Mutating a minibinder against a DUF3168 domain-containing protein

The target is a DUF3168 domain-containing protein from unclassified Caudoviricetes.

Target sequence: MYGPIFIGAVREVFPQGGNPVIDVWDTTPPKDWVVSADPARARGFVLFQDVGGVPTYFTEGNMAEQSNARLQITLWASTPQLRYTWSRALMKHLAKHPQFEPLDSPQSLHDTNTELYGARFDVSCWYDAD

Starting binder: SIKRLIEKLIKLGGIMIIDDEEELKKAIKILSSPNAEEVYSDDPDVIKAVIYEYDGKRYKVEIVDLGTKTYIMGVEI

Predicted structure:
Amino acid sequence: MYGPIFIGAVREVFPQGGNPVIDVWDTTPPKDWVVSADPARARGFVLFQDVGGVPTYFTEGNMAEQSNARLQITLWASTPQLRYTWSRALMKHLAKHPQFEPLDSPQSLHDTNTELYGARFDVSCWYDAD
Amino acid sequence: SIKRLIEKLIKLGGIMIIDDEEELKKAIKILSSPNAEEVYSDDPDVIKAVIYEYDGKRYKVEIVDLGTKTYIMGVEI
């Protein structure tokens, strides 16, 4: 399953109980999510959504099946500077992670309802078929 | 020009892929502008970092080599 693998990779960059506190959800955040009013605890969240993938195949000399997912990642933060800092850290980690490869440059987003700043990019994820 | 590069970076959220060696050479040349101050980075993946001042704003721009891909990354500071 790609979900637990991706969530685990995010936690390596932004540990639970760490600084900053970053939530991770499949596709959408909870309806009641709000950014912290405490400036020392600036928060954001990461969304991931499967938007496709490449066909699976066997590697030479290995009979284990691999599956692929193309994940659309969207990172939201309360300021453009936090968006940059956090997306840089996440992309650097994913680029070095053996199961991930960032595929494109992020698209910058701004949600005027929440005043959050977003970075959206796609990653390839290879995982063992379950 | 470095100004156009920064404008493009801001549109992309501060991170842009360098697809080939010719783009990398062009990026290095742009960041070697006399108006850009080369700065130290303690990040081993950063191969070049500069600060550039334009229109009363300061920007930090980096070339970041992550093995499989190379990126230009930048932000207003």

Every structure here is a computed model, and every binding outcome is a prediction from those models rather than a measurement.

1. Gly14→Gln with Asp45→Gln is predicted to be severely damaging, so the starting design remains the incumbent. Both are binder loop residues: Gly14 grazes target Tyr84, and Asp45 forms salt bridges with target Lys92 and Lys96. The variant cannot be docked reliably. Losing the negative charge and crowding the glycine site are both plausible causes.

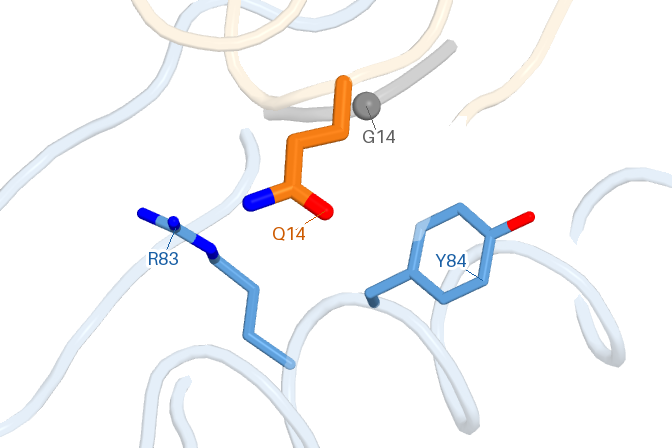
Gly14→Gln overlaid on the incumbent's pose near target Arg83 and Tyr84, with the old side chain gray, the new one orange and target residues blue. Only one of the repeated predictions is pictured each time, with dashes for its possible hydrogen bonds; the description keeps to bonds found in a majority of the models.

2. With Ile10→Glu and Lys69→Leu, the design is predicted to bind much more weakly, and both are dropped. Ile10, in the binder's first helix, only brushes target Ser108, whereas loop residue Lys69 lies against target Glu101 in a salt bridge. No convincing complex emerges. Leucine cannot pair with a carboxylate, though the new charge on the helix may also hurt.

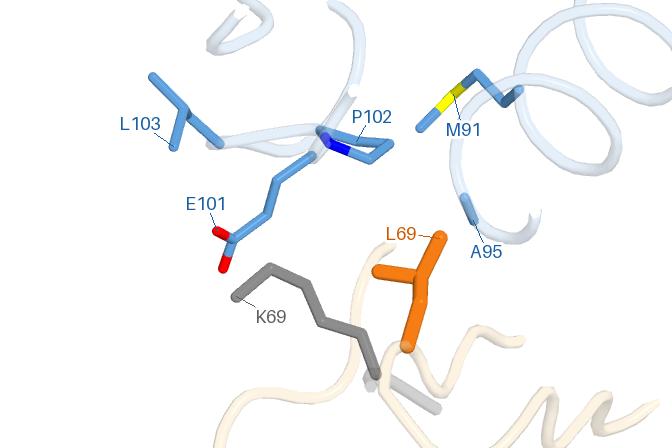
Lys69→Leu with target Met91, Ala95, Glu101, Pro102 and Leu103.

3. Leu12→Arg alone is predicted to be highly damaging and is discarded. Leu12, also in the first helix, skims target residues Ser105 to Ser108, and with arginine the binding mode becomes uncertain. Such light contacts do not explain so large a loss; perhaps a long, charged side chain is hard to accommodate here.

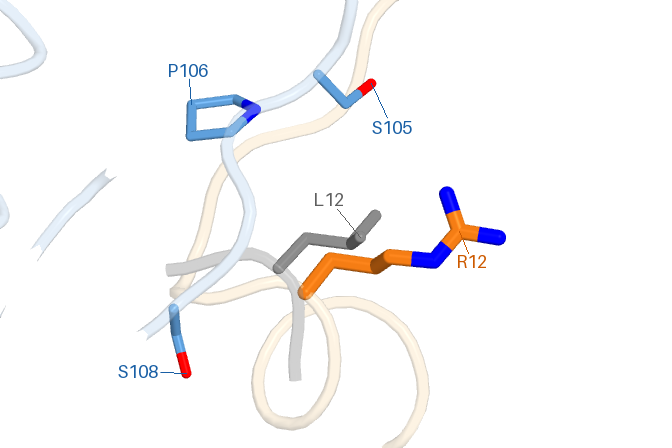
Leu12→Arg overlaid on the incumbent's pose beside target Ser105, Pro106 and Ser108.

4. Leu12→Phe is predicted to be tolerated, with no clear gain, so the incumbent stays. The ring rests against target Ser105, which leucine only grazed. Together with the arginine result, this suggests that the site accepts hydrophobic bulk more readily than positive charge.

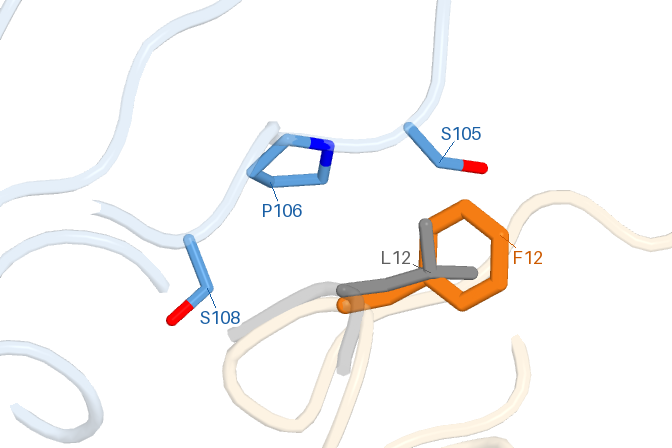
Leu12→Phe beside target Ser105, Pro106 and Ser108.

5. This round pairs Lys11→Ser with Asp43→Leu, and predicted binding is far weaker, so neither is kept. Helix residue Lys11 hardly reaches target Ser108, but loop residue Asp43 forms salt bridges with target Arg88 and Lys92. The variant has no dependable placement. Putting a hydrocarbon beside those positive charges is the likelier cause, although the mutations are not tested separately.

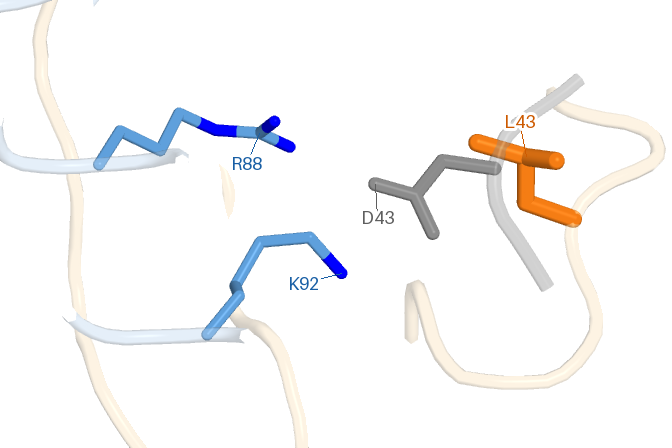
Asp43→Leu overlaid on the incumbent's pose near target Arg88 and Lys92.

6. Ile15→Val plus Asp45→Tyr is predicted to be very damaging, leaving the incumbent in place. From the binder's first strand, Ile15 nestles among target Ser87, Arg88, Met91 and Pro106. Valine is a carbon shorter and may underfill that space, while tyrosine removes the charge facing target Lys92 and Lys96. The modeled complex is too uncertain to show new contacts.

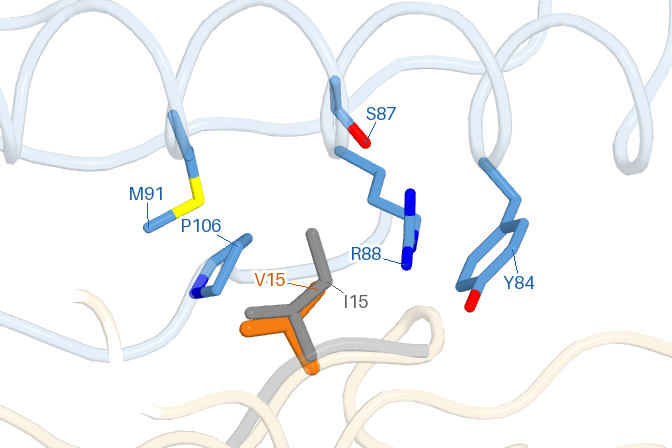
Ile15→Val overlaid on the incumbent's pose among target Tyr84, Ser87, Arg88, Met91 and Pro106.

7. Carrying Ile15→Val and Gly74→Ala, the binder is predicted to bind far more weakly, and the pair is rejected. Gly74, on the fourth strand, sits just within reach of target Tyr84, where an added methyl might not fit. Again there is no reliable docking. The valine shared with round 6 is suspect, but it is never tested alone.

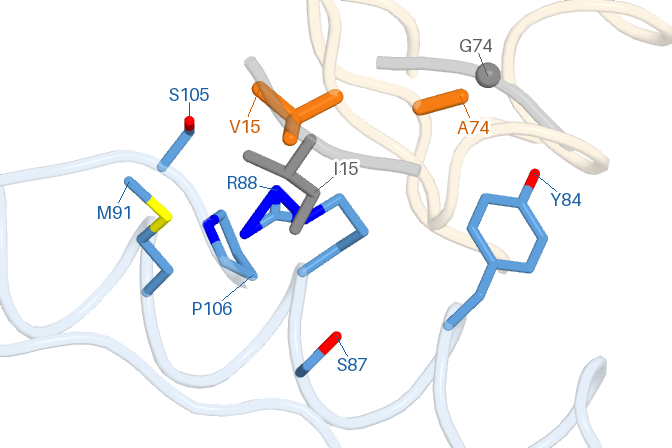
Ile15→Val and Gly74→Ala with target Tyr84, Ser87, Arg88, Met91, Ser105 and Pro106.

8. Ile17→Leu is predicted to be advantageous and gives a new incumbent. This first-strand residue keeps its backbone hydrogen bond to target Ser105 but loses its packing against target Asp104 and Ser105. The contacts therefore do not explain the gain. Moving the side-chain branch away from the backbone may simply ease the local fit.

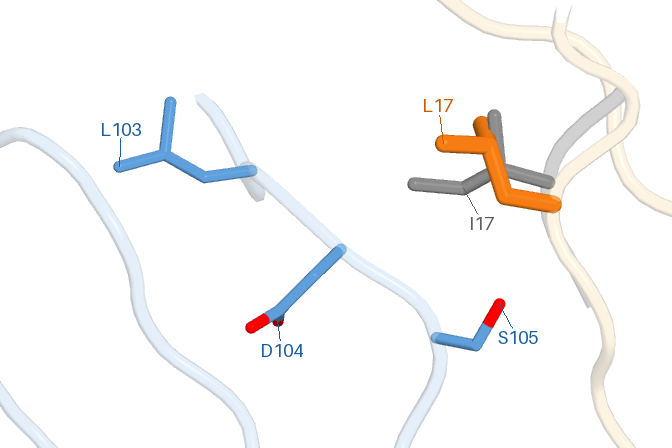
Ile17→Leu alongside target Leu103, Asp104 and Ser105.

9. After Tyr71→Phe and Val75→Ile, the design is predicted to bind more tightly, and both fourth-strand mutations carry forward. Phe71 retains the contact with target Met91 and adds Pro102, a nonpolar setting that may suit a ring without a hydroxyl. Ile75 stays on target Tyr84 and also reaches Gln81. Elsewhere, binder Leu17 now meets target Asp104, binder Lys69 hydrogen-bonds to the backbone of target Pro102, and the backbone of binder Gly74 hydrogen-bonds to target Tyr84. The binder seems better seated, though neither mutation can take sole credit.

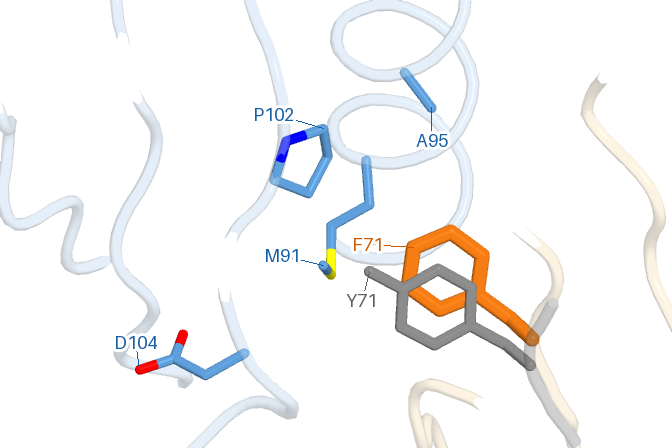
Tyr71→Phe with target Met91, Ala95, Pro102 and Asp104.

10. Leu66→Trp together with Met73→Tyr is predicted to be strongly damaging and is not adopted. In the incumbent, loop residue Leu66 lies on target Lys92, Ala95 and Lys96, and fourth-strand Met73 lies on target Tyr84 and Arg88. The variant finds no trustworthy binding mode. Either bulky ring could hold the binder away from this target helix.

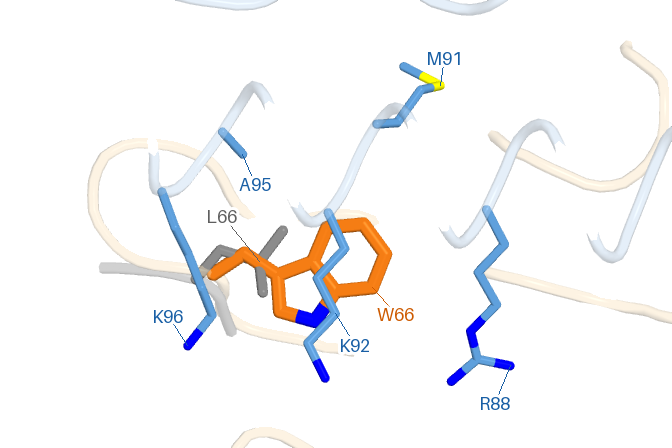
Leu66→Trp facing target Arg88, Met91, Lys92, Ala95 and Lys96.

11. For Leu17→Met with Asp43→Glu, the prediction is much weaker binding, so the incumbent stands. Glu43 preserves the salt bridges to target Arg88 and Lys92, but Met17 gives up target Asp104 and the Ser105 hydrogen bond, merely grazing Glu101. The binder shifts: its Gly13 and Gly14 backbones now bond to target Ser105, and its Ile15 leaves target Tyr84, Ser87 and Arg88 for Asp104. Either longer side chain might drive the move, so even conservative mutations can disturb packing elsewhere.

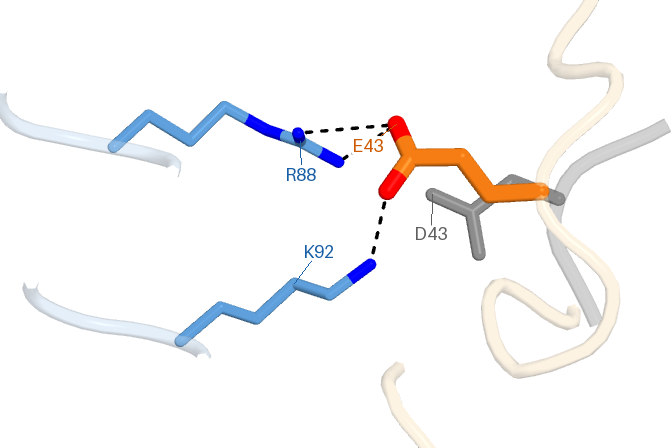
Asp43→Glu with target Arg88 and Lys92.

12. Val46→Ala and Ile75→Asp are jointly predicted to be advantageous, and both enter the incumbent. Loop residue Val46 only brushed target Arg88, and alanine makes no persistent contact. Asp75 keeps target Tyr84 but loses Gln81. Meanwhile, binder Met73 gains target Lys92, and binder Leu66 loses target Ala95. These contacts offer no clear explanation; an acid may suit the generally basic target helix, or the smaller alanine may let its loop settle.

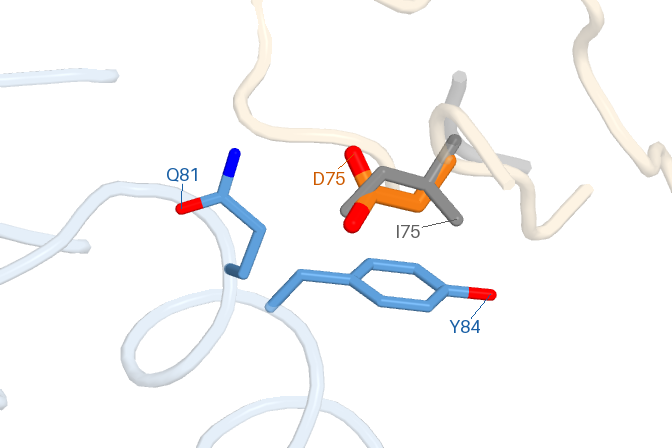
Ile75→Asp next to target Gln81 and Tyr84.

13. Thr68→Leu with Asp75→Asn is predicted to be tolerated but no better, and is not retained. Loop residue Thr68 scarcely meets target Ala95, and leucine finds no lasting partner. Asn75 rests on target Tyr84 as aspartate did, which suggests that the negative charge at 75 is not essential.

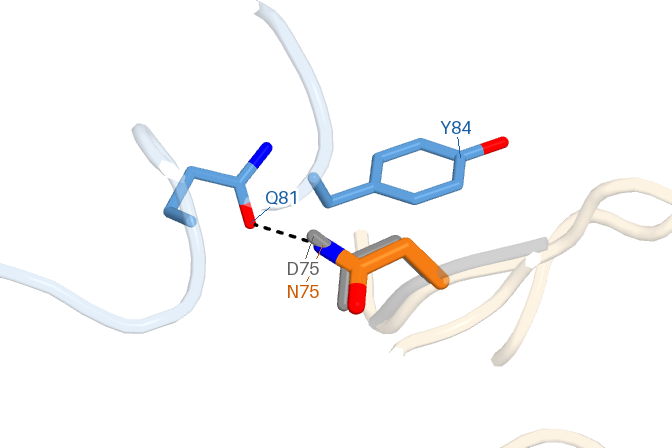
Asp75→Asn next to target Gln81 and Tyr84.

14. Leu12→Phe, now made on the updated incumbent, is predicted to be neutral, so leucine stays. Leucine lightly touches target Ser105, Pro106 and Ser108, while the ring just skims Pro106 and Ser108. As in round 4, extra bulk at this edge seems to add little.

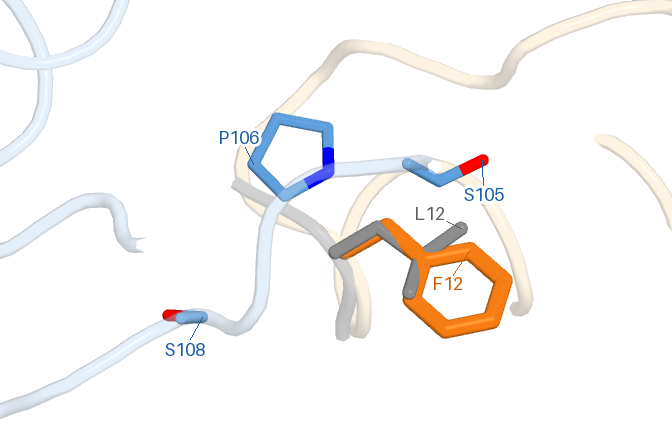
Leu12→Phe near target Ser105, Pro106 and Ser108.

15. The combination of Leu66→Tyr and Phe71→Leu is predicted to bind much more weakly and is set aside. Tyr66 extends beyond target Lys92 to Ala95 and Lys96, and binder Leu17 picks up target Leu103. However, Leu71 holds target Met91 without reaching Pro102, and target Lys92 loses its salt bridge to binder Asp45 and its packing with Asp45 and Val64. The lost interactions apparently matter more than the added ones.

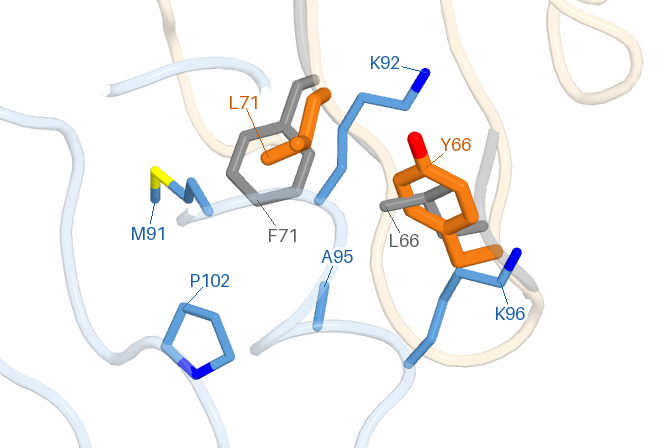
Leu66→Tyr and Phe71→Leu with target Met91, Lys92, Ala95, Lys96 and Pro102.

16. Lys69→Phe plus Gly74→Tyr is predicted to be severely damaging, and the incumbent is unchanged. Lys69 contacts target Ala95, pairs with Glu101 and hydrogen-bonds to the Pro102 backbone, while the Gly74 backbone bonds to target Tyr84. The variant cannot be placed with confidence. Phenylalanine cannot supply lysine's polar interactions, and tyrosine may obstruct the close approach that glycine allows.

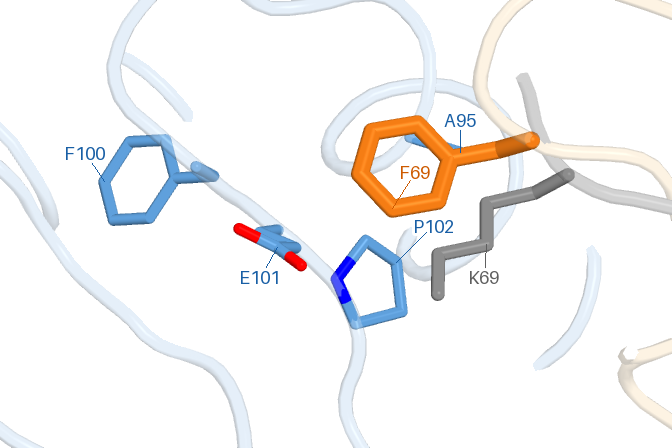
Lys69→Phe with target Ala95, Phe100, Glu101 and Pro102.

17. With Leu66→Phe alone, the design is predicted to bind more weakly, so leucine is kept. The ring adds target Ala95 and Lys96 to the existing Lys92 contact, but binder Asp45 and Val64 no longer pack against that lysine. This echoes round 15 and suggests that an aromatic at 66 gains contact at its neighbors' expense.

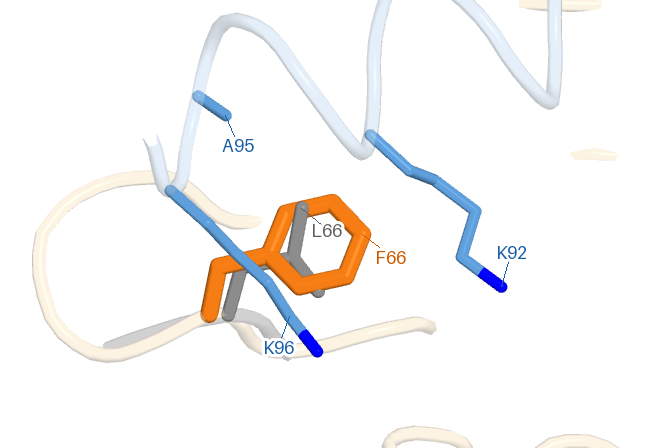
Leu66→Phe against target Lys92, Ala95 and Lys96.

The best design is the incumbent from round 12, which differs from the start by Ile17→Leu, Val46→Ala, Tyr71→Phe and Val75→Asp. It is predicted to bind much more tightly than the starting binder, with a confidently modeled interface.

Final binder: SIKRLIEKLIKLGGIMLIDDEEELKKAIKILSSPNAEEVYSDDPDAIKAVIYEYDGKRYKVEIVDLGTKTFIMGDEI

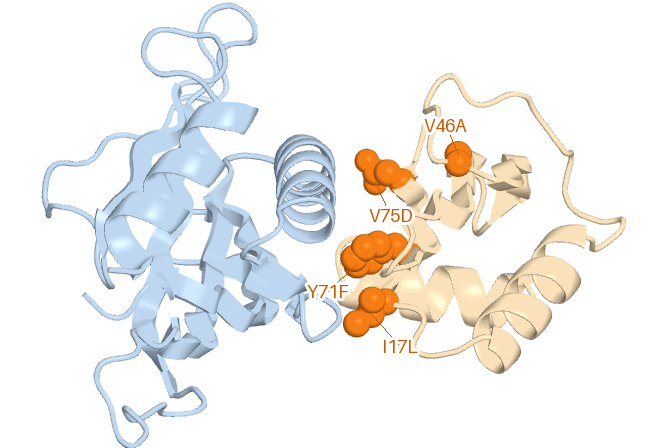
The final complex, with the target pale blue, the binder pale orange and side chains that differ from the start as orange spheres.

Against this target, the predictions favor snug nonpolar packing bordered by complementary charges. Binder Ile15, Phe71 and Met73 cover the target surface around Tyr84, Arg88, Met91, Pro102 and Pro106, while aliphatic Val64 and Leu66 rest on target Lys92. The binder's acids Asp43, Asp45 and Glu62 meet the target's basic patch of Arg88, Lys92 and Lys96, and binder Lys69 pairs with target Glu101. Leucine is favored at binder position 17 and glycine is retained at 74, their backbones bonding to target Ser105 and Tyr84 respectively. There is more freedom at binder positions 12 (leucine or phenylalanine) and 75 (aspartate or asparagine).

Single mutations argue against arginine at 12 and phenylalanine at 66. With less certainty, because the evidence comes from paired mutations, the predictions also disfavor removing the charges at 43, 45 or 69, shrinking 15 or 71, lengthening 17 or 43, placing large rings at 66 or 73, and replacing the glycines at 14 or 74.